Scientist: A proline in a loop of the target, a Sphingomonadales flagellin, meets the framework of our binder, a nanobody. Both chains are numbered sequentially, with no antibody scheme.

The target is: MLMLRQNPHDAYRKVQVNARILGSDHKDLVAICFEQVVSEVGRAIRANETGDTTNRSEALTRAIAAITALEMGLDRSNPVAGALEQLYGAARETILGCVVSFNTEAMSEVRSDFAEIGAALTAAN

The starting binder is: QVQLQESGGGLVQAGGSLRLSCAASGNIYDLILMGWYRQAPGKEREFVAAILGSRLIYYADSVKGRFTISRDNAKNTVYLQMNSLKPEDTAVYYCASGGSDYWGQGTQVTVSS

Modelled complex:
């Protein structure tokens, strides 16, 4: 499997995301990560359109990091936790597949699904 | 607060069908993340099916191909169509909202051999 290689700048971005997350409620943390997936998947799509492979790779890496944070923070007591875990896994597989062969349609679905579900998770209560 | 009410349970012969309904009131975002669980006597509650947003649907392996989850947003209702029922499907079935982390009171499904 071709692994995404993280560089020092990616490490700094991960630290900044984690620091913000640690300063927030669990619900805010989930919202931040869902928004990050939406944003970075969108950036990857745009970078792919213009042939910008550097920004595409960075966006894919940051999207994976946000999904990893969601997996690590998954609330197992939530009634839909198992379904969320499957969503995260499917999204991860789609994004990793884009490293080898970019699939704009699949990525657009990831973006749309995460936007819809993220809004629902943060607006509930 | 979301209020969830299950209905449609009952007694059915093996091989038969039932449709469960989960009617919800409250915040519309609570209706977007909904799932079905079941608990047989003496067993832990187990996942059956979930619907996330407009298109994402998940099933437990034990019910794939037999059960279908759907949502009618106009009626604020989630359905579980259960076909080819087996005695091991006998349980109290609960609907739950992932958005508000709230559970219904349950409806009994009994499948006779």
């Amino acid at each position: 499997m071709l692994m995404l290689r993280q560089n020092p700048h990616d490490a700094y971005r991960k630290v900044q995301v984690n620091a913000r997350i640690l300063g927030s409620d669990h619900k805010d943390l989930v919202a931040i990560c869902f928004e990050q997936v939406v944003s970075e998947v969108g950036r990857a799509i745009r970078a792919n359109e213009t042939g910008d492979t550097t920004n595409r790779s960075e966006a894919l890496t940051r999207a994976i990091a946000a999904i990893t944070a969601l997996e690590m923070g998954l609330d197992r007591s939530n009634p839909v936790a198992g379904a969320l875990e499957q969503l995260y896994g499917a999204a991860r597989e789609t994004i990793l597949g884009c490293v080898v062969s970019f699939n704009t349609e699949a990525m657009s679905e990831v973006r749309s699904d995460f936007a819809e579900i993220g809004a629902a998770l943060t607006a509930a209560n | 607060q979301v209020q969830l009410q299950e209905s449609g349970g009952g007694l059915v012969q093996a091989g038969g069908s039932l449709r469960l309904s989960c009617a919800a009131s409250g915040n519309i975002y609570d209706l977007i993340l909904m799932g079905w669980y079941r608990q047989a006597p003496g067993k832990e509650r187990e996942f059956v099916a979930a619907i996330l947003g407009s298109r994402l649907i998940y099933y437990a392996d034990s019910v794939k191909g037999r059960f279908t989850i759907s949502r009618d947003n106009a009626k604020n209702t989630v359905y579980l169509q259960m076909n080819s029922l087996k005695p091991e499907d006998t349980a109290v079935y609960y609907c739950a909202s992932g958005g508000s982390d709230y559970w219904g009171q349950g409806t009994q499904v009994t499948v006779s051999s």

How do they fit together?

Colleague: The structures and binding effects are all predictions and may be mistaken. That proline, target Pro79, lies against binder Tyr37, Ala96 and Trp103. The binder's CDR1 and CDR2 loops cover the neighboring helices. This design is the current lead.

Scientist: Does changing tyrosine 58 to arginine in CDR2 gain or lose affinity?

Colleague: It is predicted to lose affinity. Tyr58 rests on target Ala83 and Gln86, whereas arginine lies on Gly82 and Ala83. Binder Leu56 also trades target Asp113 for Ala83 and Leu87. A flat ring probably covers this surface better than a flexible, charged chain.

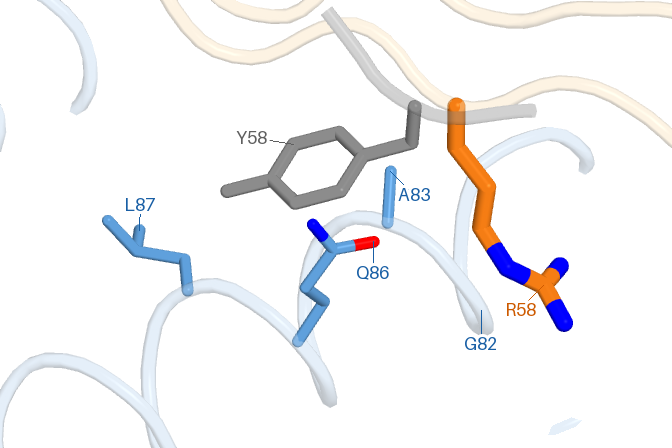
Tyrosine 58 to arginine near target Ala83 and Gln86, with the old side chain gray, the new one orange and target residues blue. These views use one predicted model apiece and draw its polar contacts as dashes; a bond that most other predictions lack is treated as absent in the text.

Scientist: What would you anticipate from serine 54 to aspartate, also in CDR2?

Colleague: A large decline in predicted binding. Ser54 hydrogen-bonds to target Glu116 through both backbone and side chain, and the mutant has no reliable placement. Aspartate likely repels the glutamate that serine's hydroxyl could donate to.

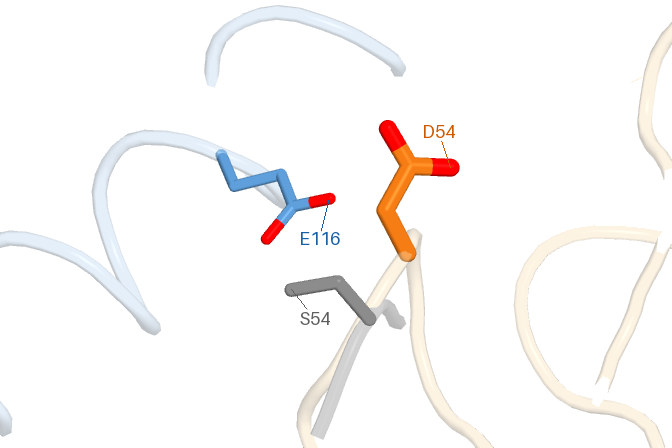
Serine 54 to aspartate beside target Glu116.

Scientist: Does its neighbor, glycine 53 to serine, outperform the current lead?

Colleague: No, it is predicted to underperform badly. Gly53 only grazes target Glu116 and Ile117, yet with serine the binding mode becomes uncertain. Contacts alone don't explain that; the loop may need glycine's small size or backbone freedom.

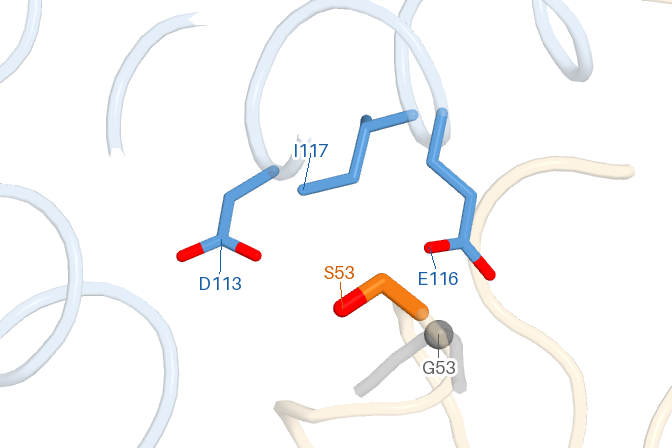
Glycine 53 to serine near target Glu116 and Ile117.

Scientist: In CDR1, is affinity gained or lost with tyrosine 29 to glutamate plus leucine 33 to valine?

Colleague: Lost, by the prediction. Tyr29 covers target Ala119, Ala120 and Ala123, and Leu33 meets Ile117, Ala120 and Leu121. The mutant has no dependable pose. Both replacements remove nonpolar surface, and this pair cannot tell us which matters.

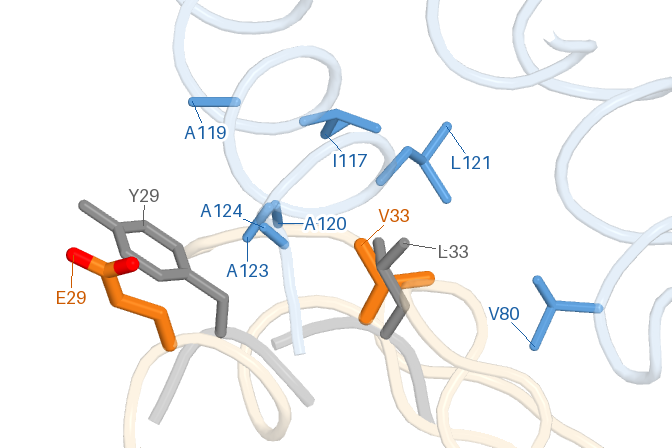
Tyrosine 29 to glutamate and leucine 33 to valine along target Ile117, Ala120 and Ala123.

Scientist: What should we expect from tyrosine 58 to glutamine?

Colleague: A steep computed decline. The ring that lay on target Ala83 and Gln86 is gone, and no trustworthy complex emerges. Glutamine is neutral, so arginine's charge probably wasn't the whole problem earlier: both lack the aromatic face.

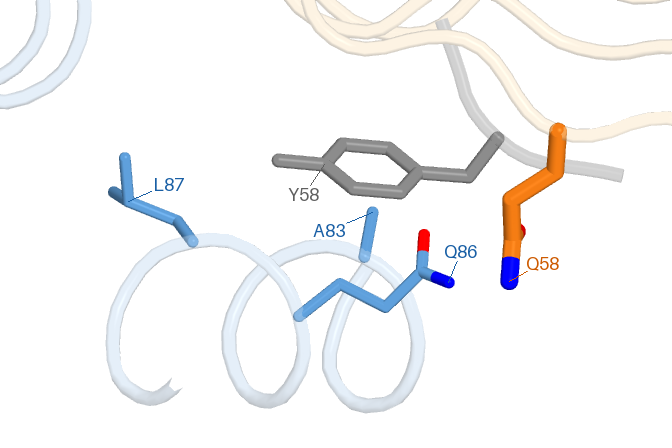
Tyrosine 58 to glutamine near target Ala83, Gln86 and Leu87.

Scientist: Would leucine 52 to glutamate in CDR2 beat the current lead?

Colleague: No, its predicted binding is far worse. Leu52 nestles among target Val80, Ala83, Leu84 and Ile117, while the mutant cannot be placed with confidence. Burying a carboxylate there would likely cost it water without offering a polar partner.

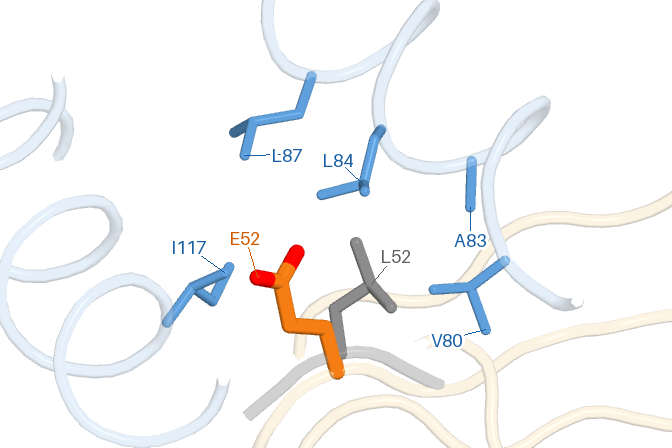
Leucine 52 to glutamate, overlaid amid target Val80, Leu84 and Ile117.

Scientist: How does affinity move with aspartate 30 to glutamate in CDR1 and serine 100 to threonine in CDR3?

Colleague: Predicted affinity is about conserved. Both original residues merely brush target Ala124. Glu30 makes no lasting contact, and Thr100 skims target Lys27 and Ala124. These mild changes at the rim are not kept.

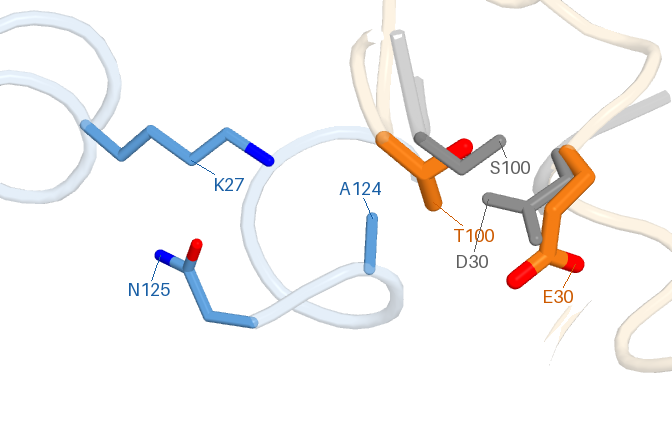
Aspartate 30 to glutamate and serine 100 to threonine near target Lys27 and Ala124.

Scientist: What do you anticipate for isoleucine 32 to leucine in CDR1 with aspartate 101 to asparagine in CDR3?

Colleague: A predicted improvement. Residue 32 touches target Ala120 either way. Asp101 only skirted target Ser77, Asn78 and Pro79, whereas Asn101 settles against Pro79. A neutral amide may sit more easily by that ring, but neither replacement can be credited alone. Both enter the current lead.

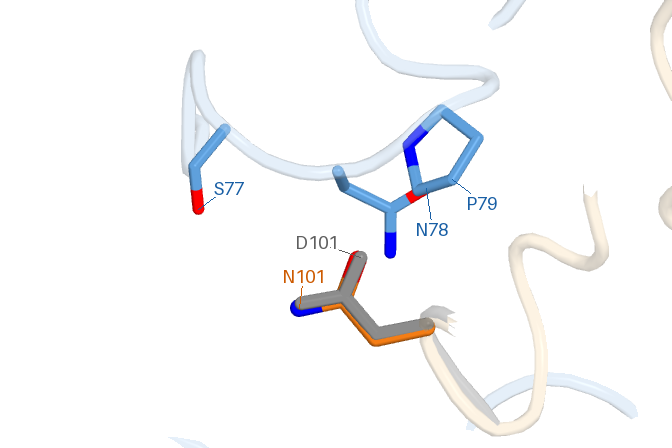
Aspartate 101 to asparagine, one of the paired replacements, beside target Ser77, Asn78 and Pro79.

Scientist: Does glycine 99 to serine in CDR3 outperform that design?

Colleague: Yes, it is predicted to, and it becomes the current lead. Gly99 had no persistent contact, but serine hydrogen-bonds to the backbone of target Ala120. Binder Asn101 also gains a hydrogen bond to target Asn78, and binder Tyr29 contacts target Ala119. Serine may help by steadying the loop.

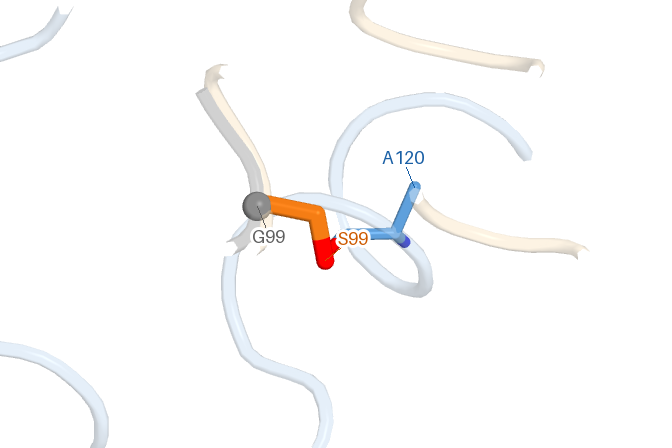
Glycine 99 to serine beside target Ala120.

Scientist: Is leucine 52 to tyrosine a gain or a loss?

Colleague: A large predicted loss. In the current lead, Leu52 fills a hollow lined by target Val80, Ala83, Leu84, Leu87 and Ile117. Tyrosine leaves the pose in doubt, probably because its rigid ring and hydroxyl fit that space poorly.

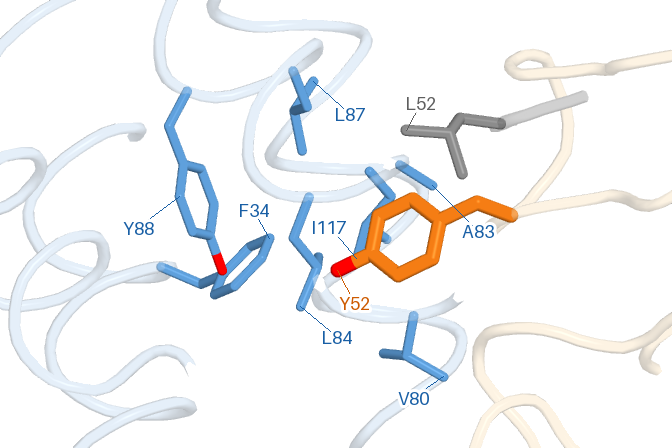
Leucine 52 to tyrosine among target Val80, Leu84, Leu87 and Ile117.

Scientist: And what would leucine 56 to arginine in CDR2 do?

Colleague: It improves predicted binding. Leu56 simply leaned on target Asp113. Arginine keeps that contact, adds a salt bridge to it and reaches target Leu87, so both its charge and its long stem seem useful. Binder Arg55 now also lies against Asp113 but loses its salt bridge to target Glu109, and binder Asn101 loses its bond to target Asn78. Arg56 joins the current lead.

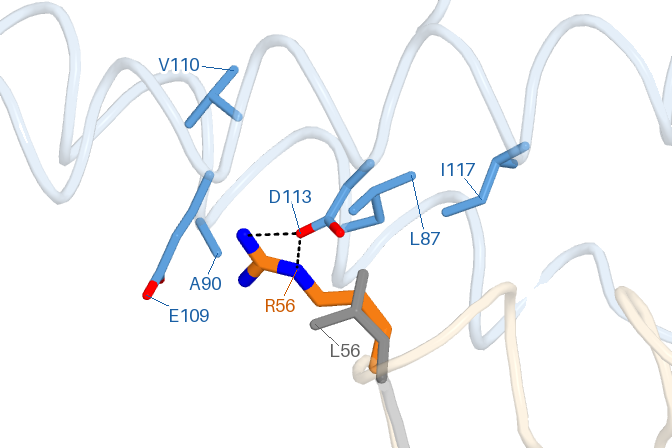
Leucine 56 to arginine near target Leu87, Glu109 and Asp113.

Scientist: Does leucine 52 to histidine with tyrosine 58 to phenylalanine do better still?

Colleague: No, it is expected to bind far worse. Histidine brings a polar ring to the target's nonpolar hollow. Phenylalanine lacks the hydroxyl of Tyr58, which in the current lead hydrogen-bonds to the backbone of target Leu87. No convincing pose results. Earlier mutants cast suspicion on position 52, but the effects aren't separated.

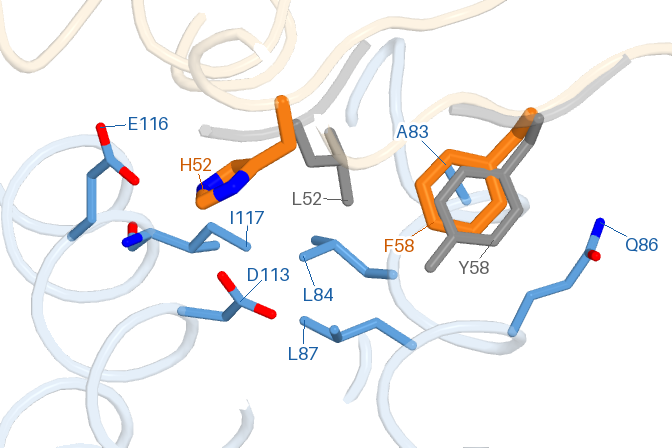
Leucine 52 to histidine and tyrosine 58 to phenylalanine, overlaid near target Ala83, Gln86 and Leu87.

Scientist: Does serine 99 to alanine raise or lower affinity?

Colleague: Neither; computed affinity holds. Ser99 bonds to the backbone of target Ala120 and, through its own backbone, to target Asn125. Alanine only grazes them, and binder Leu33 loses target Ile117. So serine's advantage over glycine may come from restraining the loop more than from its hydroxyl. Ser99 stays.

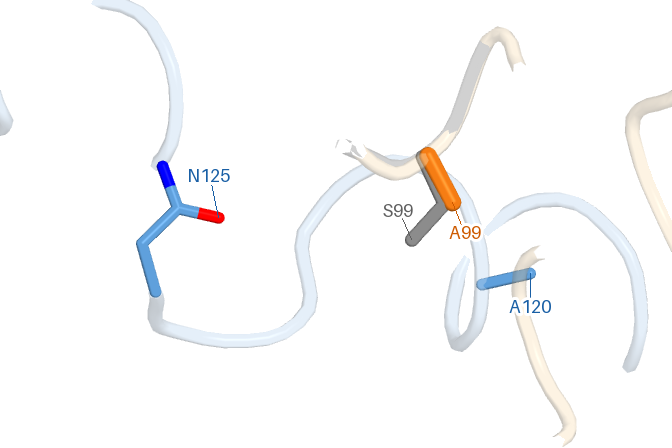
Serine 99 to alanine near target Ala120 and Asn125.

Scientist: What would you expect from leucine 33 to valine by itself?

Colleague: Essentially no predicted change, so leucine remains. Valine keeps target Ile117 and Ala120 but falls short of Leu121, and binder Leu32 loses its contact with target Glu116. This points to Glu29 as the trouble in the earlier pair, though the surrounding design has since changed.

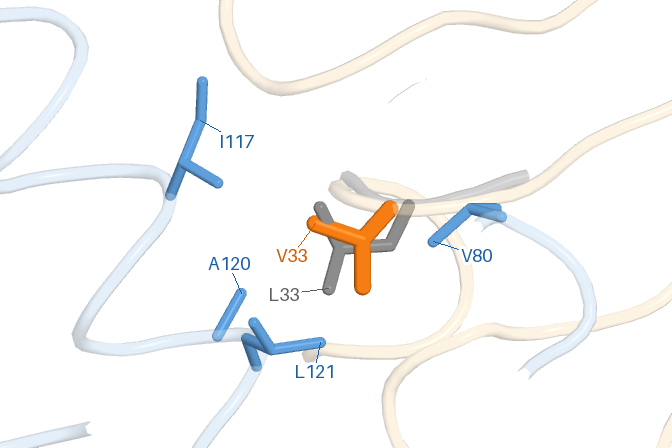
Leucine 33 to valine near target Ile117, Ala120 and Leu121.

Scientist: Is leucine 52 to isoleucine better than the current lead?

Colleague: No, the predictions put them on par. Isoleucine touches the same target residues, Val80, Ala83, Leu84, Leu87 and Ile117, while binder Leu33 shifts from target Ile117 to Val80. The hollow apparently accepts either branching pattern at this size. We keep leucine.

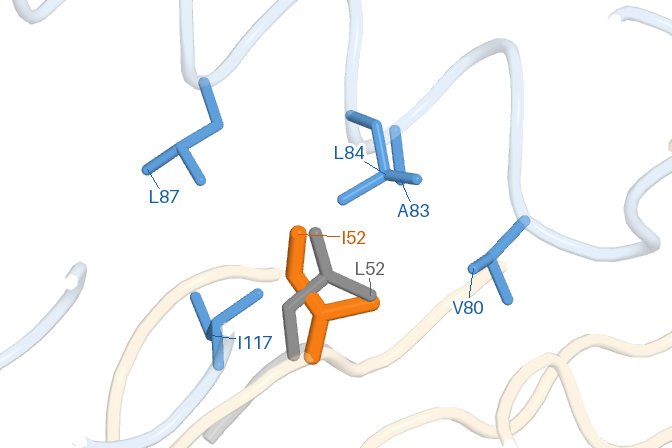
Leucine 52 to isoleucine among target Val80, Leu84, Leu87 and Ile117.

Scientist: Does glycine 98 to threonine in CDR3 gain or lose affinity?

Colleague: It loses heavily in the prediction. The backbone of Gly98 hydrogen-bonds to target Asn78. Threonine instead presses on target Pro79, and the binder shifts. Binder Ile28, Leu32 and Leu33 find new contacts, but Tyr29 leaves target Ala120 and Ala123, and Leu32 leaves target Glu116. There seems to be no room for a side chain.

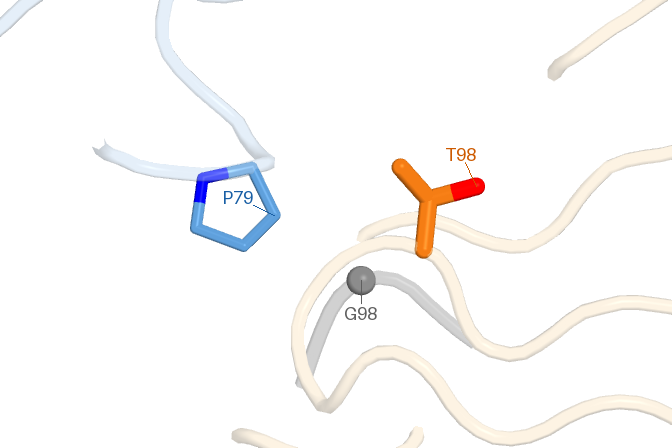
Glycine 98 to threonine, overlaid beside target Pro79.

Scientist: What do you foresee for leucine 32 to tryptophan with leucine 52 to proline?

Colleague: A sharp drop in predicted binding. Leu32 lies on target Glu116 and Ala120, Leu52 occupies the hollow, and the mutant has no settled pose. Tryptophan might crowd the helix, and proline might distort CDR2 or underfill the hollow; either could be responsible.

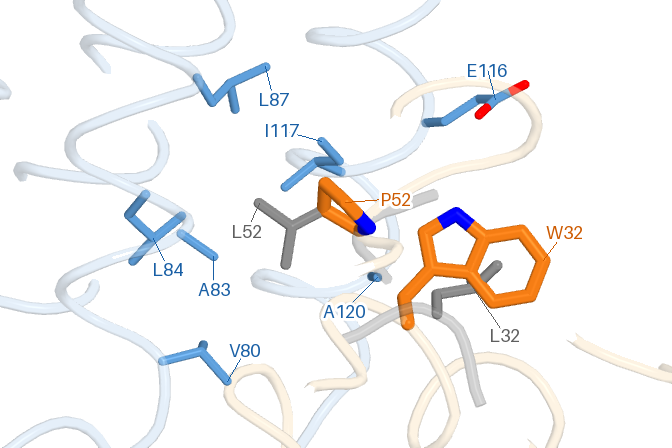
Leucine 32 to tryptophan and leucine 52 to proline near target Leu84, Glu116 and Ala120.

Scientist: Would glycine 98 to alanine outperform the current lead?

Colleague: No, it is predicted to fall far behind. The backbone bond to target Asn78 survives, but binder Ser99 loses its bond to target Ala120, and binder Leu32 loses target Glu116. As with threonine, contacts elsewhere suffer, suggesting that even a methyl group disturbs the fit.

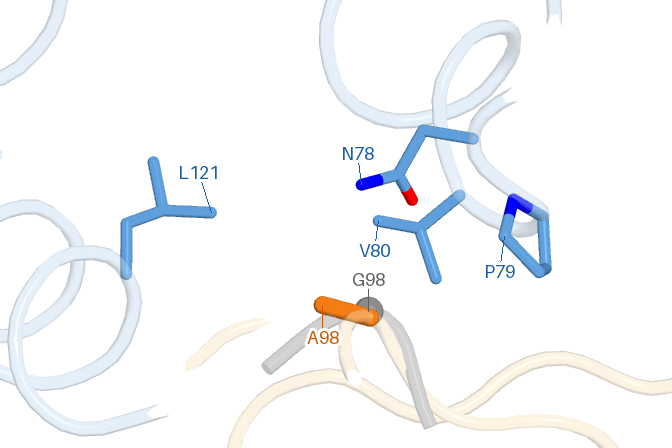
Glycine 98 to alanine near target Asn78, Pro79 and Val80.

Scientist: Which design comes out best overall?

Colleague: The one combining isoleucine 32 to leucine, leucine 56 to arginine, glycine 99 to serine and aspartate 101 to asparagine. It is predicted to bind far better than the start, with a confidently modelled interface.

Its sequence is: QVQLQESGGGLVQAGGSLRLSCAASGNIYDLLLMGWYRQAPGKEREFVAAILGSRRIYYADSVKGRFTISRDNAKNTVYLQMNSLKPEDTAVYYCASGSSNYWGQGTQVTVSS

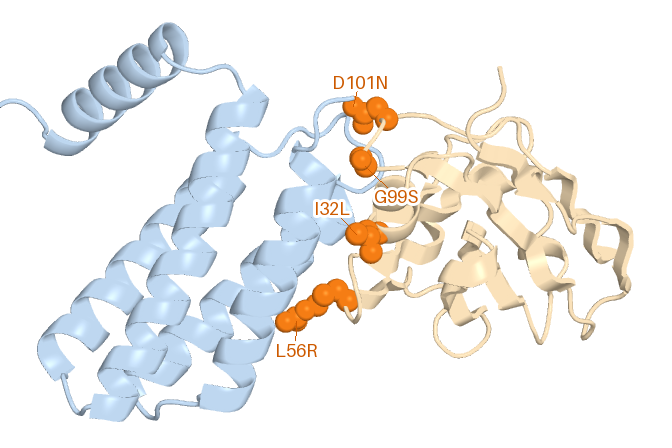
The final complex, with the target pale blue, the binder pale orange and the side chains that differ from the start as orange spheres.

Scientist: So what does this target want from a binder?

Colleague: The predictions favor leucine or isoleucine at binder position 52, in the hollow between the target's helices. Around it they favor tyrosine at 58, and nonpolar surface from Tyr29, Leu32 and leucine or valine at 33 along the helix bearing target Ala120. The target's acidic patch suits binder Arg55 and Arg56 at Asp113, and binder Ser54 at Glu116. Target Pro79 is enclosed by binder Tyr37, Ala96, Trp103 and Asn101, and binder position 99 does well with serine or alanine.

They disfavor negative charge facing target Glu116, charged or bulky aromatic residues at binder position 52, flexible polar chains at 58, and adding even a small side chain at binder Gly53 or Gly98.